The most distinctive residue of this site is a glutamate, sitting in a short loop between helices and carrying a negative charge that a binder can answer with a positive one. It belongs to an archaeal protein with a DUF86 domain, and the binder set against it is a nanobody, a single antibody domain of 113 residues. Everything said here about structure and binding comes from a structure prediction model and is best taken as reasoned guesswork; nothing has been measured.

Target sequence: MAKGEKDKMIDADYLKGRIKEVRESIKELNKFVSKPFDMLTPYEKYAIRYQIIILAEALGSLCLHVAIEEFGYEANSYAECFKYMEEKGLLNTKELIKIVRLRNLLVHRYWIIDDLKIYEAIKEDFESVEELLKNIEERYGIR
Starting nanobody: DVQLQASGGGSVQAGGSLRLSCVASQNISTFLAMGWYRQVPGSQRERVALIAYGRIKYAGSVEGRFTISRDNAKNSIYLQMNNLKPEDSAVYYCRAQLSDAYWGQGTQVTVSS

Residues are counted straight along each chain, not by an antibody numbering scheme. The glutamate is the target's E74, and in the starting model the binder's framework residues R47 and Y37 both reach it, R47 through a salt bridge and Y37 through a hydrogen bond. Next to it, the target's loop residues A75, N76 and S77 lead into Y78. The rest of the site is helical: E57, S61, L64, H65, I68 and E69 form a strip that is greasy in the middle and acidic at both ends, with M9, Y14 and R103 nearby. The binder's CDR1 and CDR2 lie mostly over the helices, and its CDR3 runs along the loop and Y78. Each candidate below is compared with the template, the best design so far.

The first candidate is A101G, in CDR3. A101G — predicted call: worse. In the template, A101 pairs backbone to backbone with the target's N76 and rests its small side chain against it. With G101 the model finds no placement it trusts, so the new contacts can't be read. Glycine has no side chain and a looser backbone, which probably makes this stretch harder to hold in place. The template stays as it is.

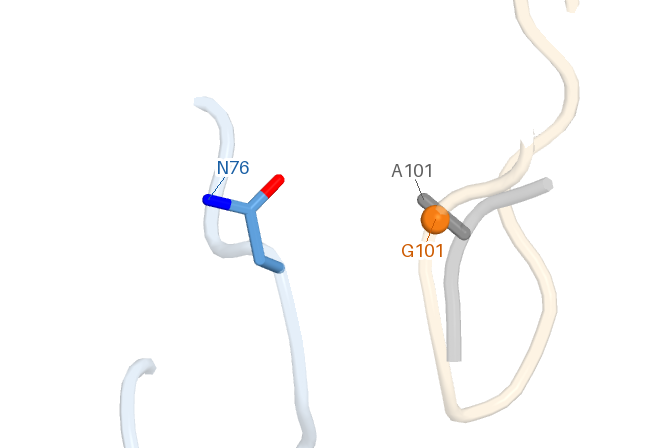
A101G in close-up, with the old side chain in gray, the new one in orange and the target's N76 in blue. Only one of the repeated predictions is pictured each time, with dashes for its possible hydrogen bonds; a bond that most other predictions lack is treated as absent in the text.

The next candidate is S99F, also in CDR3. Computed for S99F: weaker binding to the target. S99 makes a backbone-to-backbone hydrogen bond with the target's Y78, lies against that residue, and hydrogen-bonds to R103. The model can't settle on a pose for F99. The likely problem is size, since a large aromatic ring replaces one of the smallest side chains. The template is unchanged.

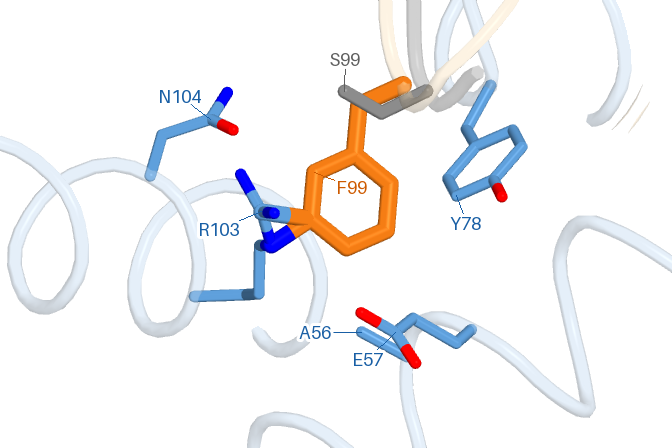
S99F in close-up, near the target's A56, E57, Y78, R103 and N104.

Then comes L50A, in CDR2. Predicted binding to the target after L50A: unchanged, tentatively. L50 only grazes the target's I68, and A50 has no lasting contact at all. Trimming a side chain that contributes so little probably costs little. With no gain to carry forward, the template keeps L50.

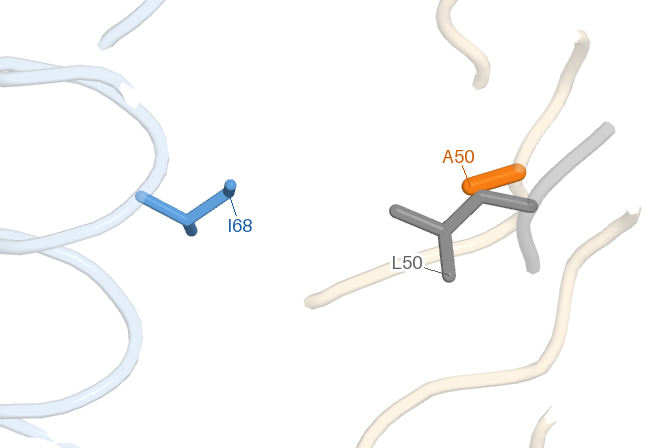
L50A in close-up, beside the target's I68.

The candidate R95K changes the base of CDR3. Summary line: R95K and predicted binding to the target. Direction: downward. The side chain of R95 hydrogen-bonds to the backbone of the target's A75. K95 keeps the positive charge, yet the model offers no dependable pose for it. Charge alone therefore doesn't seem to be enough; arginine's broader head, with more hydrogen-bonding capacity, may be what matters. R95 stays in the template.

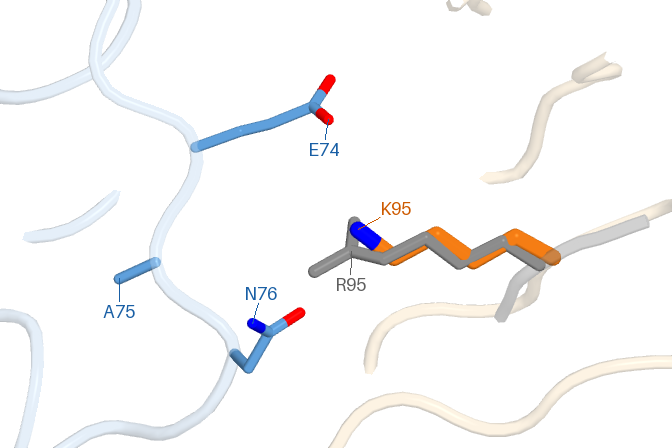
R95K in close-up, near the target's E74, A75 and N76.

Position 99 comes up again with S99N. S99N — predicted call: worse. The template's S99 still has its backbone pairing with the target's Y78 and its hydrogen bond to R103. Asparagine is polar, as serine is, but bulkier, and the model again has no trusted placement for it. As with phenylalanine, size is the plainest suspect. S99 remains.

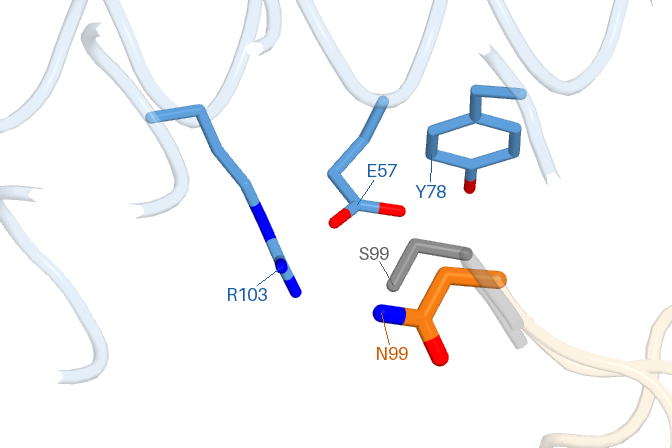
S99N in close-up, near the target's E57, Y78 and R103.

L98A changes the neighboring CDR3 residue. Computed for L98A: unaltered binding to the target. L98 comes only loosely near the target's L64 and Y78, and A98 sits near the same two residues just as loosely. The leucine's extra bulk apparently isn't being used against the target. The template keeps L98.

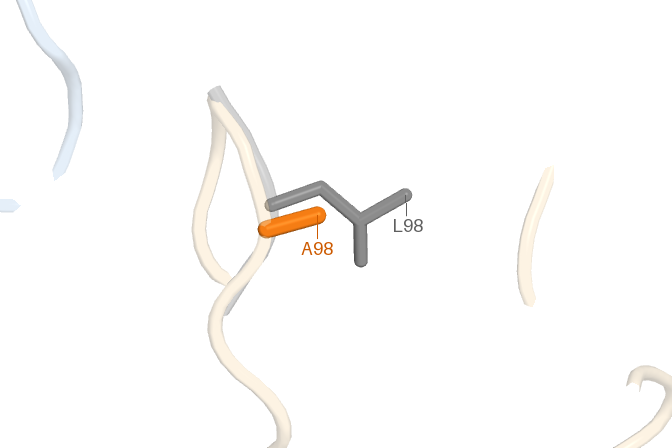
L98A in close-up, with no target residue near enough to be drawn.

Y53L moves to CDR2, over the greasy middle of the helical strip. Predicted binding to the target after Y53L: reduced, tentatively. Y53 lies against the target's Y14, H65 and I68. L53 is greasy too, but it lacks a ring, and the model gives no pose to rely on. A flat aromatic side chain may suit these neighbors, two of which are aromatic themselves, better than a branched one. Y53 stays.

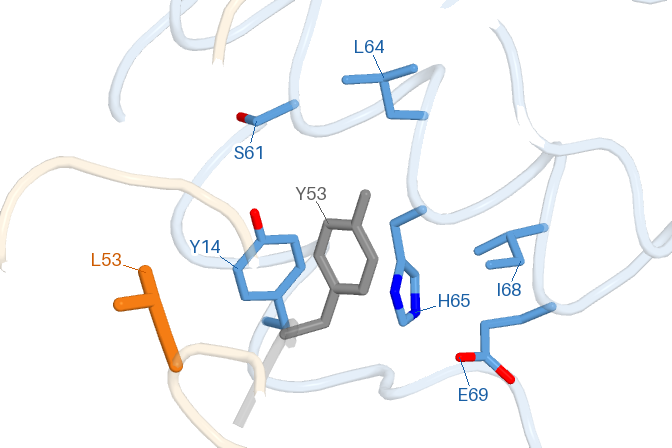
Y53L, laid onto the earlier design's pose, near the target's Y14, S61, L64, H65, I68 and E69.

Y53F changes the same residue. Summary line: Y53F and predicted binding to the target. Direction: upward, and by a large step. F53 keeps the contacts with the target's Y14, H65 and I68 and adds L64. Elsewhere, the binder's R95 now forms a salt bridge with E74. Y53 had no hydrogen bond to the target, so removing its hydroxyl probably spares the cost of burying a polar group with no partner. F53 goes into the template.

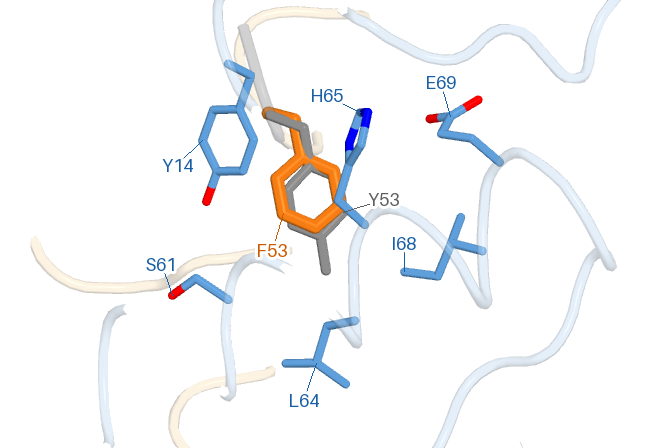
Y53F in close-up, near the target's Y14, S61, L64, H65, I68 and E69.

K57R swaps one positive CDR2 residue for another. K57R — predicted call: better. In the current template, K57 forms a salt bridge with the target's E69 and its side chain hydrogen-bonds to the backbone of D7. R57 keeps the salt bridge but loses the hydrogen bond. On that count it should be no improvement, so the contacts don't explain the gain. R57 joins the template all the same.

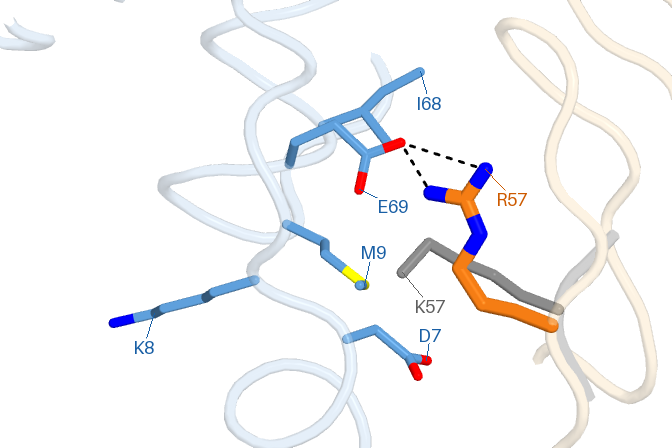
K57R in close-up, near the target's D7, K8, M9, I68 and E69.

Q97L replaces a polar CDR3 side chain with a greasy one. Computed for Q97L: weaker binding to the target. Q97 rests against the target's L64, and so does L97. The visible loss is at another binder residue, R55, whose side chain no longer hydrogen-bonds to the backbone of M9. That loss may contribute, but the contacts at position 97 itself don't account for the drop. Q97 stays.

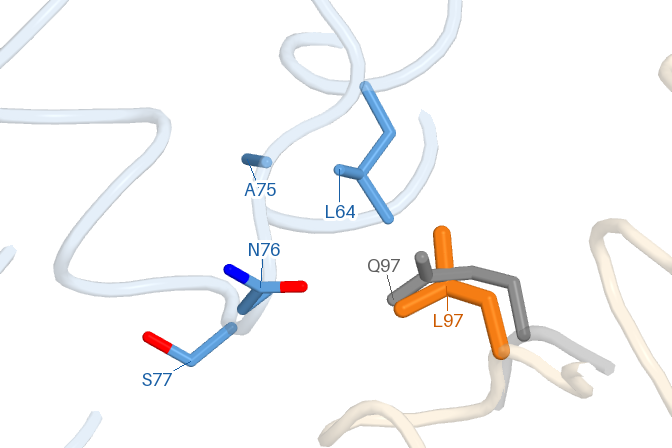
Q97L in close-up, near the target's L64, A75, N76 and S77.

S99A brings a third residue to position 99. Predicted binding to the target after S99A: improved, tentatively. A99 keeps the backbone pairing with the target's Y78 and still lies against it, while the hydrogen bond to R103 disappears. The gain despite that loss suggests that a small, nonpolar side chain fits here, and that serine's polar group costs more to bury than it returns. A99 enters the template.

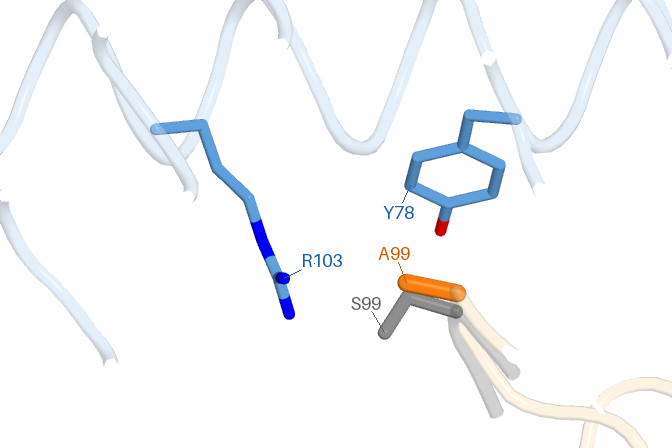
S99A in close-up, near the target's Y78 and R103.

L32Y changes CDR1. Summary line: L32Y and predicted binding to the target. Direction: upward. L32 touches the target's S61 and Y78. Y32 keeps both, adds L64, and hydrogen-bonds to E57 and Y78. The binder's L50 also now settles against I68. Tyrosine probably suits this spot because it offers a broad ring and a polar group together, where the target shows both greasy and polar residues. Y32 becomes part of the template.

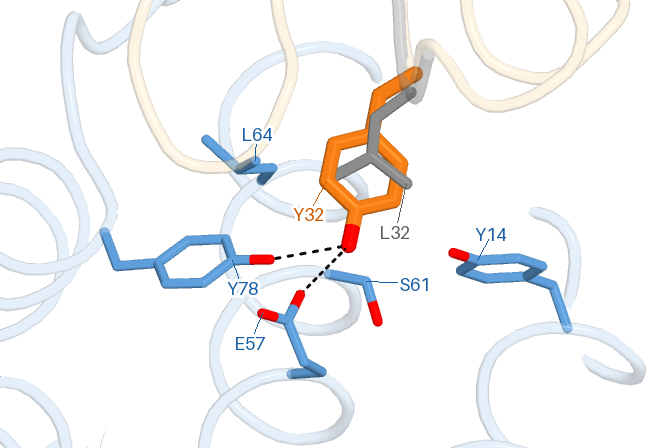
L32Y in close-up, near the target's Y14, E57, S61, L64 and Y78.

Y32R puts a positive charge at that position. Y32R — predicted call: worse. R32 forms a salt bridge with the target's E57, hydrogen-bonds to S61, and still touches S61 and L64. It loses Y78 altogether, and L50 loses its hold on I68. The new salt bridge apparently doesn't make up for the missing aromatic ring. The template keeps Y32.

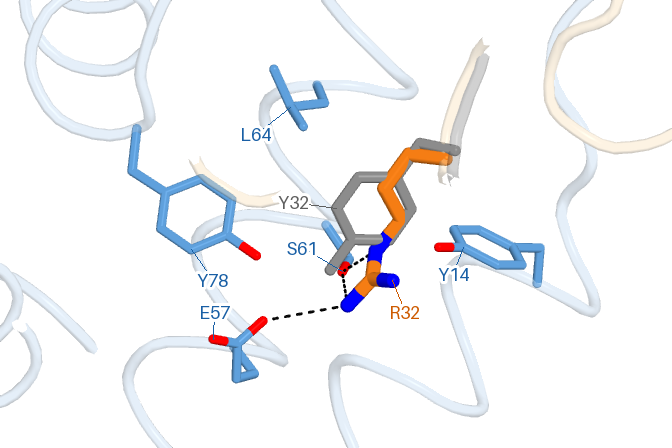
Y32R in close-up, near the target's Y14, E57, S61, L64 and Y78.

Y32M tries a flexible, greasy side chain instead. Computed for Y32M: weaker binding to the target. M32 still lies against S61, L64 and Y78 but makes neither of tyrosine's hydrogen bonds, to E57 and Y78. The binder's R55 gains a salt bridge with E69, while L50 again comes away from I68. Greasy contact alone seems to fall short here, probably because the polar partners go unanswered. Y32 stays.

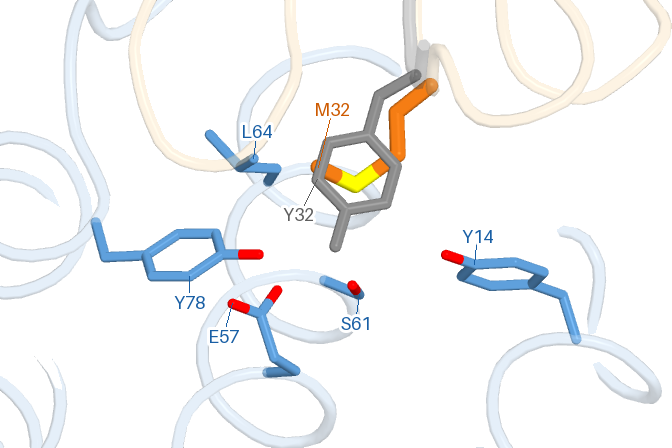
Y32M in close-up, near the target's Y14, E57, S61, L64 and Y78.

Y32N puts a short polar side chain there. Predicted binding to the target after Y32N: reduced, tentatively, and by a wide margin. N32 hydrogen-bonds to S61 and Y78 and touches L64, but it no longer reaches E57. Two other binder contacts go as well: L50 with I68, and the salt bridge from R95 to E74. Asparagine is probably too small to cover the surface that tyrosine covers. The template is unchanged.

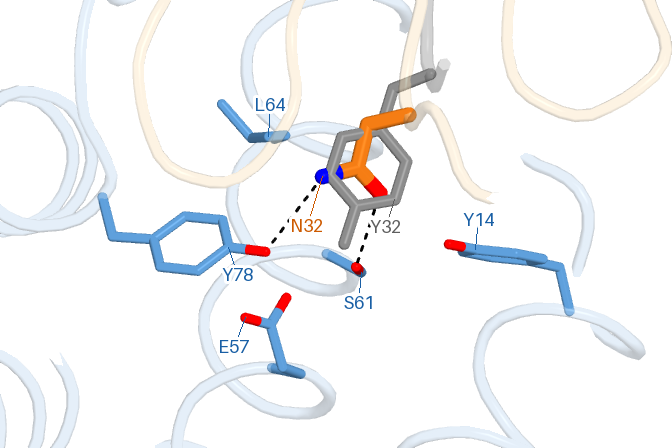
Y32N in close-up, near the target's Y14, E57, S61, L64 and Y78.

The best design overall is therefore the template carrying L32Y/Y53F/K57R/S99A, which is predicted to bind far better than the starting nanobody.

Final nanobody: DVQLQASGGGSVQAGGSLRLSCVASQNISTFYAMGWYRQVPGSQRERVALIAFGRIRYAGSVEGRFTISRDNAKNSIYLQMNNLKPEDSAVYYCRAQLADAYWGQGTQVTVSS

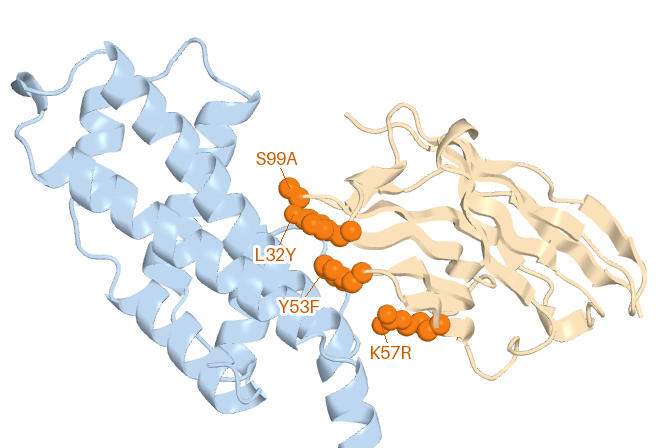
The whole final complex, with the target in pale blue, the binder in pale orange and the four changed side chains as orange spheres.

Taken together, the predictions favor a binder that matches this target's mix of greasy helix and acidic edges. Over Y14, L64, H65 and I68, position 53 wants an aromatic ring without a hydroxyl: phenylalanine does better than tyrosine, and leucine does worse. Position 32, facing E57, S61, L64 and Y78, favors tyrosine, which combines a ring with hydrogen bonding; leucine, arginine, methionine and asparagine each supply only part of that and all rank lower.

The acidic residues call for positive partners. Arginine is preferred to lysine at position 57, opposite E69, though the contacts don't show why. It is also preferred at position 95, where it reaches A75 and, in the final model, E74 and N76. R47 and Y37 meet E74 throughout, but neither was varied, so their importance is only inferred.

Along the loop and Y78, the binder's backbone does much of the work, and the side chains should stay small. Alanine is favored at position 99, over serine and well away from the bulk of asparagine or phenylalanine, and at position 101 it is favored over glycine. Glutamine is preferred to leucine at position 97, for reasons that remain unclear.

L98 can be trimmed with no predicted cost. L50 could be too in the starting design, but that was before Y32 arrived and L50 settled against I68, so the result may not carry over. What to avoid is bulk at position 99, and a new charge or hydrogen bond bought by giving up the ring at position 32.